The target is the putative D-alanine-poly(phosphoribitol) ligase, subunit 2, from Nitrospirota, or possibly one domain of it: MRTAQETALAKHITEWVKRGRSTNGVDVPDFSEDTDLIAAGILDSRGFIEMMLEVEQQTGNRIDLNDIDPSEFTTIKGLCRCAMSQASPC

The starting binder is a nanobody of 117 residues: QVQLQESGGGLVQAGGSLRLSCAASGSISDLNTIGWYRQAPGKQRELVAVIDDGGPYYADSVKGRFTISRDNAKNTVYLQMDSLRPEDTAVYYCNAIIQTRTLHFYWGQGTQVTVSS

Structure prediction before any mutation:
Amino acid sequence: MRTAQETALAKHITEWVKRGRSTNGVDVPDFSEDTDLIAAGILDSRGFIEMMLEVEQQTGNRIDLNDIDPSEFTTIKGLCRCAMSQASPC
Amino acid sequence: QVQLQESGGGLVQAGGSLRLSCAASGSISDLNTIGWYRQAPGKQRELVAVIDDGGPYYADSVKGRFTISRDNAKNTVYLQMDSLRPEDTAVYYCNAIIQTRTLHFYWGQGTQVTVSS
């Protein structure tokens, strides 16, 4: 079940992504924390790394995704859950 | 599965230079994004420099001092670090991403860079 901290983080990151895309003058498809940002073409690999680093800054946690199924973290919701987990794996 | 091995870290005086290397077990020409991140003691990991098909991108704190490059024949990415400052002291990590239908992340174990005044 989601914590208030996880929900607030996901909201912050959603707004952060939308702000970055709007600054580039690109028409951004409507998306939510459940949208697969890679599959929908909203972020590329570099954009995803930048998002992950923002999540690390907000949480103070290192995110290690080496052994995690990528489909579990290419949504904002999934990435934020991974960042808040003490067990590391999502 | 890609494995990354960093080398080239060490102790250097301020104003000096180091070159970091990241050797990959697979072909780096198949990687969408590869680059360098660093984590200083008590601080969050931050982007230093990355390179993809569009060329290099640098953090503002290192622009003009650091240069990222890759050598596909040697399966290696380099970070040339010039005009080093004590605030560049950190563990430097290599990271690679392969984008297929989703993303695959690979991190190295890190190499220590220490810049003394």

The site on the target is largely helical. It combines hydrophobic residues, including Ile38, Phe48, Ile49, Leu53, Leu65 and Phe73, with the charges of Asp44, Arg46, Arg62 and Asp64. Residues are numbered sequentially along each chain, not by an antibody scheme.

Nothing here is measured in a lab: both the structures and the ranking of each mutant are computed. Each mutant is compared with the current lead, initially the starting nanobody, which has no reliable placement on the target.

Problem: What does Leu103→Phe, in the binder's CDR3, do?

Solution: The rank stays about the same, and the swap is not kept. Unlike the leucine, Phe103 can be located, lying against the target's Phe48, Pro70 and Phe73. An aromatic ring suits such neighbours, but plausible contacts alone do not make a better design.

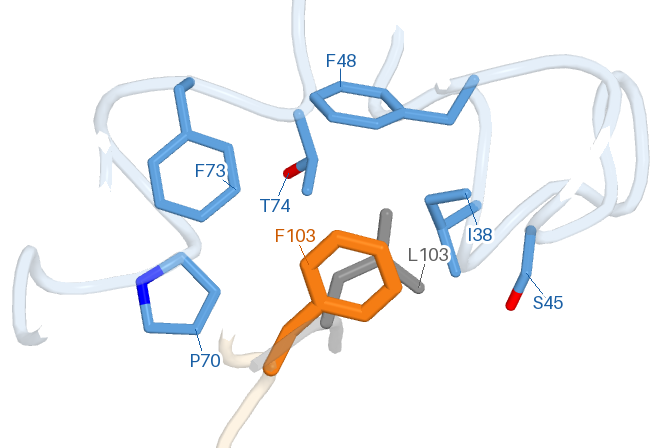
Leu103→Phe near the target's Phe48, Pro70 and Phe73, with the old side chain gray, the new one orange and target residues blue. Dashes in these pictures mark polar contacts in a single prediction; the text goes by what most predictions agree on, which may be fewer bonds.

Problem: How does Leu103→Thr fare at the same position?

Solution: This mutant is roughly level with the current lead, so leucine stays. Threonine is smaller and more polar, but neither version docks clearly enough for a comparison of contacts.

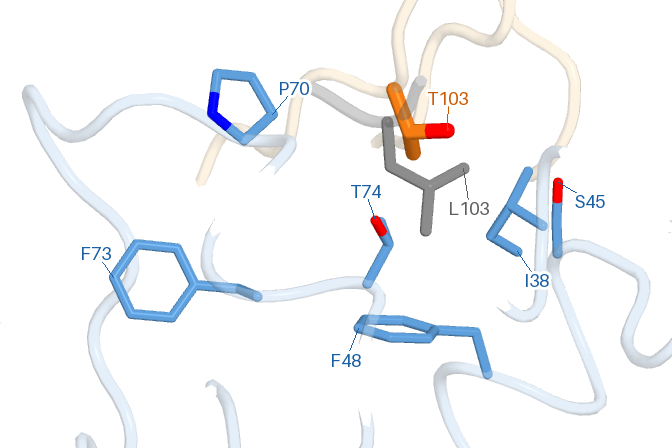
Leu103→Thr, with the target's Ile38, Phe48 and Phe73.

Problem: What follows from Ile97→Tyr, earlier in CDR3?

Solution: It ranks lower and is dropped. The position may have little room for a large ring with a polar tip, though with placement uncertain before and after, no contact confirms this.

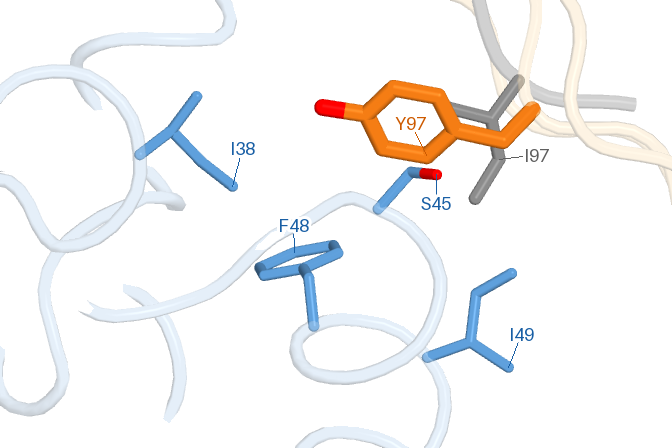
Ile97→Tyr, with the target's Ser45, Phe48 and Ile49.

Problem: And what of Ile97→Val?

Solution: The ranking hardly moves, and isoleucine remains. Val97 rests against the target's Ser45, whereas the starting residue has no dependable contacts. Taken with tyrosine, this suggests that a compact, branched side chain fits more easily here.

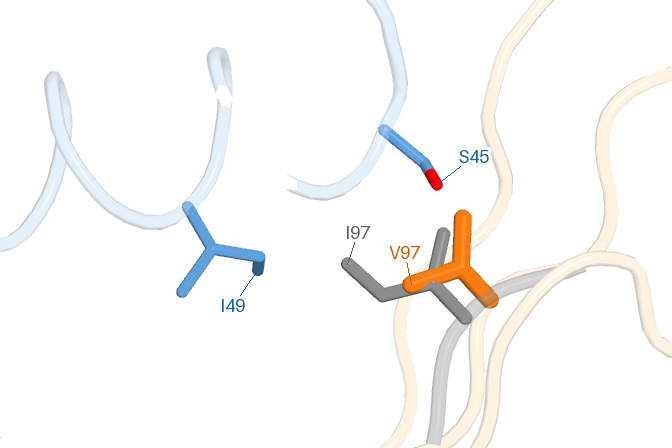
Ile97→Val beside the target's Ser45 and Ile49.

Problem: Does shortening a CDR3 amide, Gln99→Asn, matter?

Solution: It makes little difference to the rank, so glutamine stays. The swap preserves the hydrogen-bonding group while removing a methylene, and the binder's placement remains unsettled.

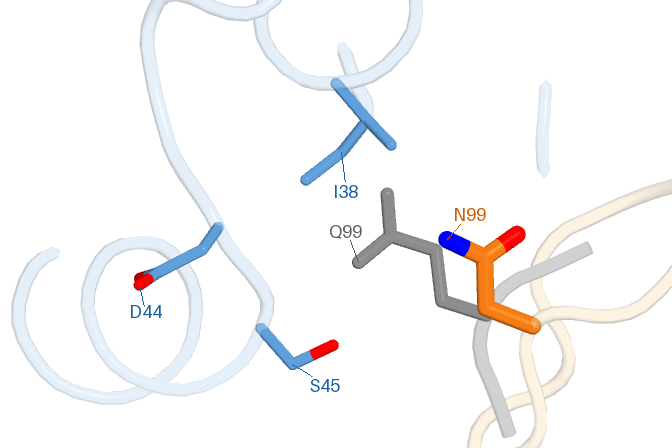
Gln99→Asn, with the target's Ile38, Asp44 and Ser45.

Problem: How does the CDR3 swap Phe105→Glu compare?

Solution: The mutant ranks lower and is discarded. Neither version gives trustworthy contacts. One possible reason is that a carboxylate, which is costly to remove from water, replaces a ring able to cover hydrophobic surface.

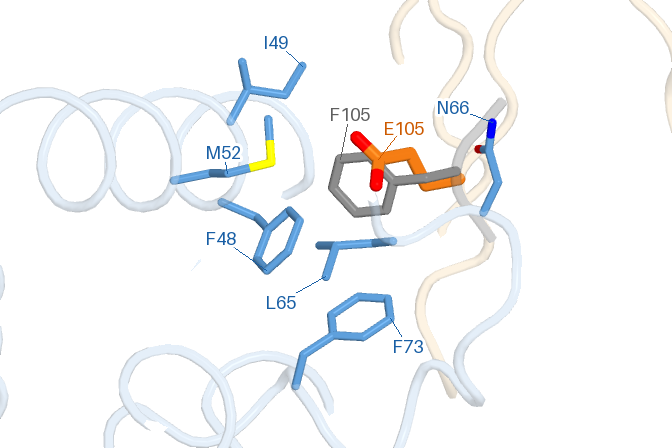
Phe105→Glu, with the target's Phe48, Met52, Leu65 and Phe73.

Problem: What happens with Leu103→Met in CDR3?

Solution: The rank is essentially unchanged, and leucine is retained. A flexible hydrophobic chain leaves the docking as uncertain as before. In this background, none of the three replacements distinguishes itself from leucine.

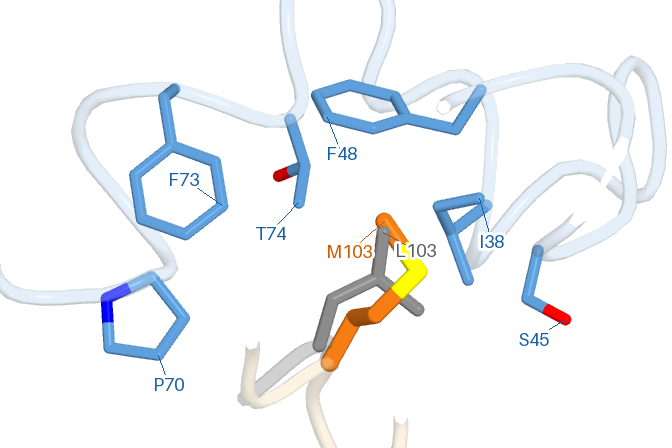
Leu103→Met, with the target's Phe48, Pro70 and Phe73.

Problem: In CDR1, what is the effect of Asn32→Leu?

Solution: A lower rank results, so asparagine stays. Leucine is similar in size but has no side-chain hydrogen bonds, which might matter for the loop's shape. There are no reliable contacts to explain the result.

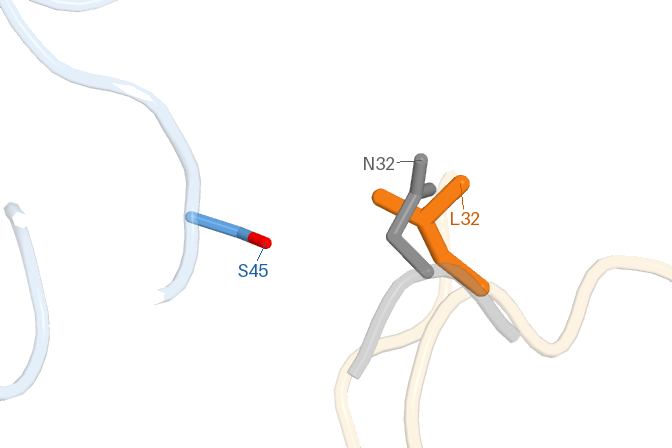
Asn32→Leu, with the target's Ser45.

Problem: What does adding a hydroxyl in CDR3, Phe105→Tyr, do?

Solution: The two designs rank about equally, and phenylalanine is kept. Placement is still unclear. Since tyrosine is tolerated and glutamate is not, the position may prefer a ring, or simply an uncharged residue.

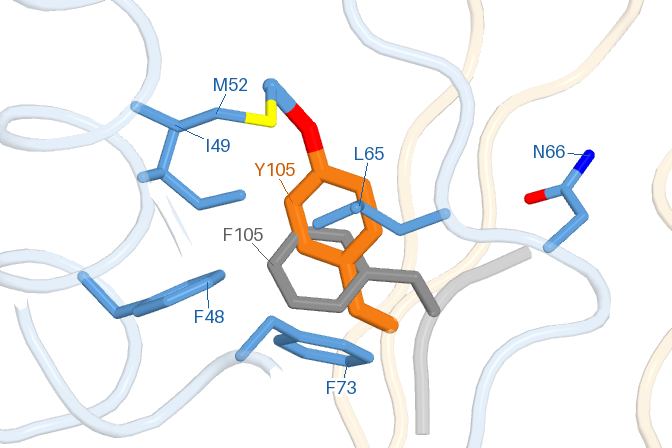
Phe105→Tyr, with the target's Phe48, Leu65 and Phe73.

Problem: Where does Thr102→Ser, also in CDR3, rank?

Solution: It comes out about even and is not adopted. Threonine's contacts cannot be assigned, while Ser102 only grazes the target's Asp69 and Ser71. A methyl group probably matters little at such a peripheral spot.

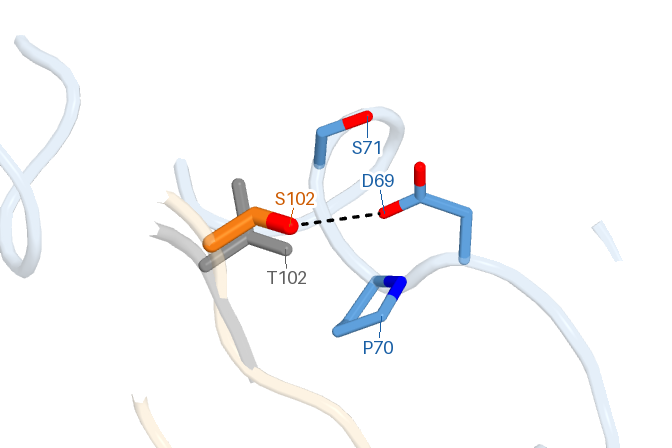
Thr102→Ser near the target's Asp69, Pro70 and Ser71.

Problem: What comes of Gly54→Arg in CDR2?

Solution: It ranks higher and becomes the current lead. The previously unplaced binder now has a defined pose, with Arg54 forming a salt bridge to the target's Asp44. It also lies against the target's Arg46, despite their like charges. The long cationic side chain may help locate the binder, though losing glycine's flexibility could also contribute.

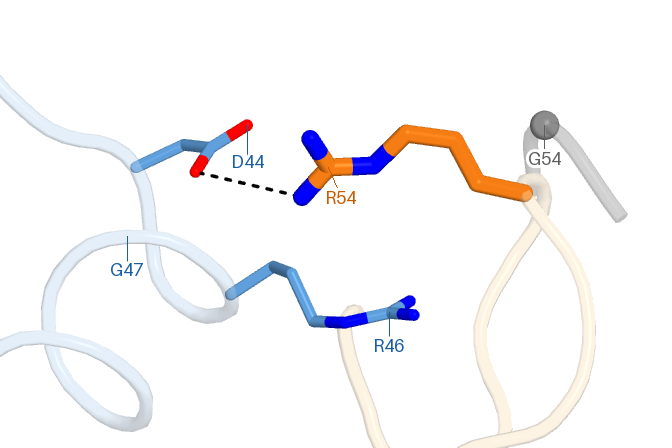
Gly54→Arg beside the target's Asp44 and Arg46.

Problem: With Arg54 in place, how does Thr33→Ser in CDR1 fare?

Solution: The rank holds about steady, so threonine stays. Thr33 sits against the target's Ile49, whereas serine only brushes Ile49 and Ser45. The packing lost with the methyl group appears to count for little.

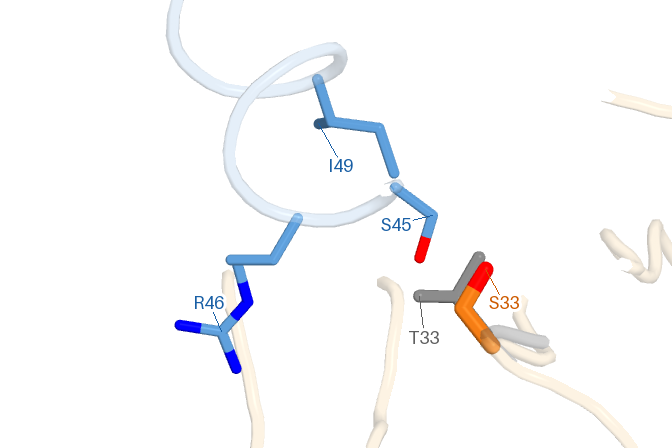
Thr33→Ser near the target's Ser45, Arg46 and Ile49.

Problem: What does reversing a CDR2 charge, Arg54→Asp, do?

Solution: This mutant ranks lower, and arginine is retained. The pose with the salt bridge to the target's Asp44 gives way to an uncertain placement. A short acid may be repelled by Asp44, and the target's nearby Arg46 apparently does not compensate.

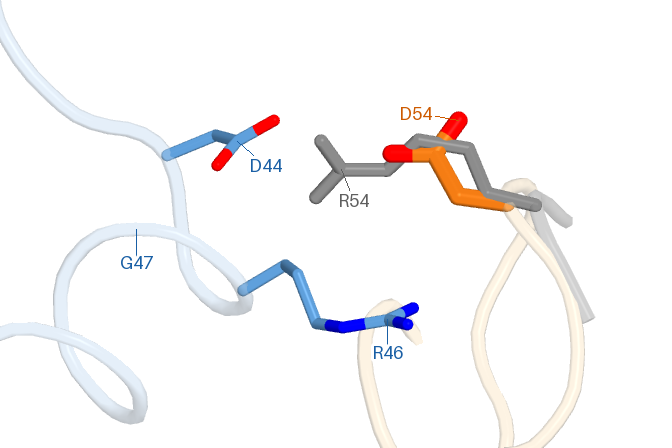
Arg54→Asp laid onto the earlier design's pose, with the target's Asp44 and Arg46.

Problem: What about the same reversal in CDR3, Arg101→Asp?

Solution: Here the design ranks higher, and the swap is carried forward. Both residues make a backbone-to-backbone hydrogen bond with the target's Ala39, so local contacts do not explain the gain. Elsewhere, the binder's Leu47 meets the target's Leu53, while its Trp107 leaves the target's Asn66. The charge change may act indirectly, by adjusting how the nanobody sits.

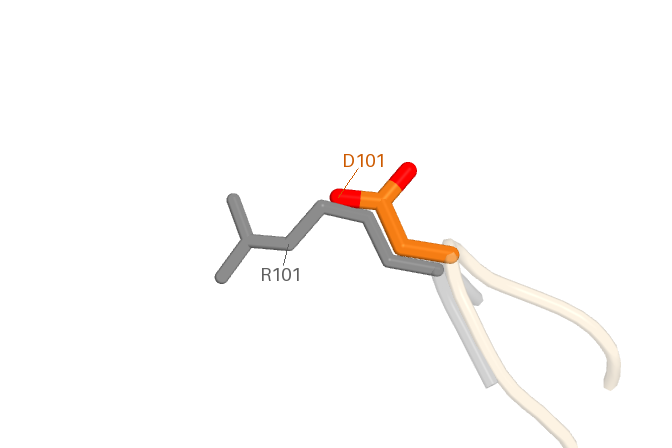
Arg101→Asp, with no target residue close enough to be drawn.

Problem: How does Tyr57→Leu in CDR2 affect the design?

Solution: The mutant ranks higher and takes over as the current lead. Tyr57 touches the target's Leu53, and Leu57 keeps that contact while adding Arg46. The binder's framework residues Gln44 and Arg45 now reach the target's Asp64, through packing and a backbone hydrogen bond respectively. Meanwhile, the binder's Phe105 moves from the target's Phe48 to Phe73. A smaller hydrophobic side chain may let this whole face settle more closely.

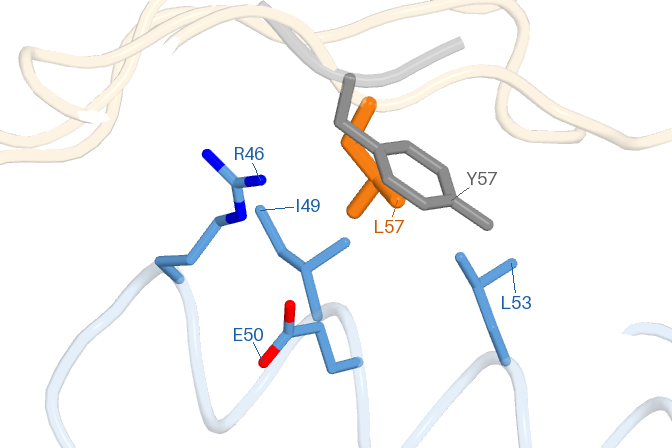
Tyr57→Leu near the target's Arg46, Ile49 and Leu53.

Problem: What is the result of Asp52→Trp, also in CDR2?

Solution: It ranks far lower and is rejected. Asp52 lies against the target's Arg46 and forms a salt bridge with it. Tryptophan touches both Arg46 and Ile49 but cannot pair with the charge. The binder also loses the backbone hydrogen bond from its Arg45 to Asp64, and the contacts of its Leu47 with Leu53 and its Val50 with Ile49. The missing charge and the added bulk probably both contribute.

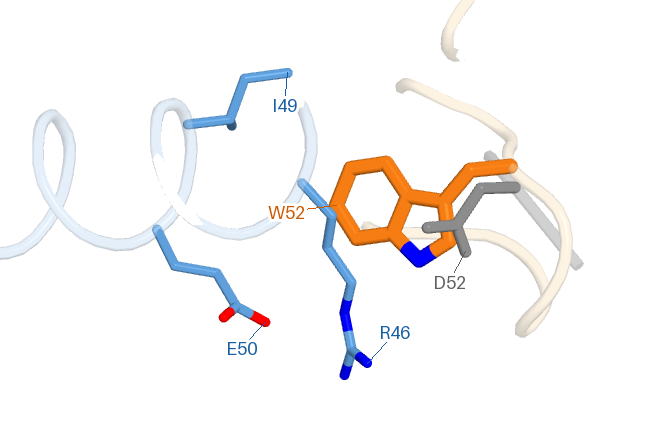
Asp52→Trp near the target's Arg46, Ile49 and Glu50.

The best design carries Gly54→Arg, Arg101→Asp and Tyr57→Leu. It ranks far higher than the start, and its interface is predicted with moderate confidence.

Its sequence is: QVQLQESGGGLVQAGGSLRLSCAASGSISDLNTIGWYRQAPGKQRELVAVIDDRGPLYADSVKGRFTISRDNAKNTVYLQMDSLRPEDTAVYYCNAIIQTDTLHFYWGQGTQVTVSS

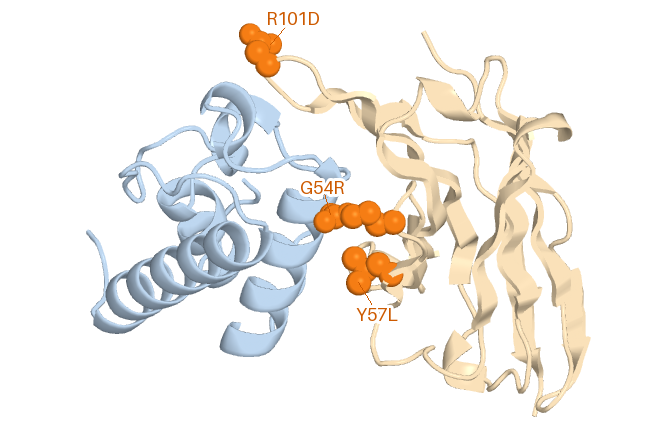
The whole final complex, with the target pale blue, the binder pale orange and the side chains that differ from the start as orange spheres.

The predictions favor a binder whose CDR2 gathers around the target's Arg46: an acid at 52 to pair with it, a backbone hydrogen bond from Gly55, and a modest hydrophobic side chain at 57 that also reaches the target's Leu53. Arginine is preferred over glycine and aspartate at 54, although its salt bridge to Asp44 is absent from the final model and so may not be the whole reason. Aspartate is preferred over arginine at 101, where the modelled contact is through the backbone.

In CDR3, the model places the binder's nonpolar Ile97 on the target's Ile49, Leu103 on Ile38 and Phe48, and Phe105 on Leu65 and Phe73, while Gln99 hydrogen-bonds to the backbone of Ser45. The framework adds contacts that no swap tests, including Tyr37 and Trp107 on the target's Leu65 and a salt bridge from Glu46 to the target's Arg62.

Above all, the predictions argue against trading the binder's acid at 52 for a bulky ring. They also disfavor an acid at 54 and, on the less certain evidence of the unplaced starting design, tyrosine at 97, glutamate at 105 and leucine at 32.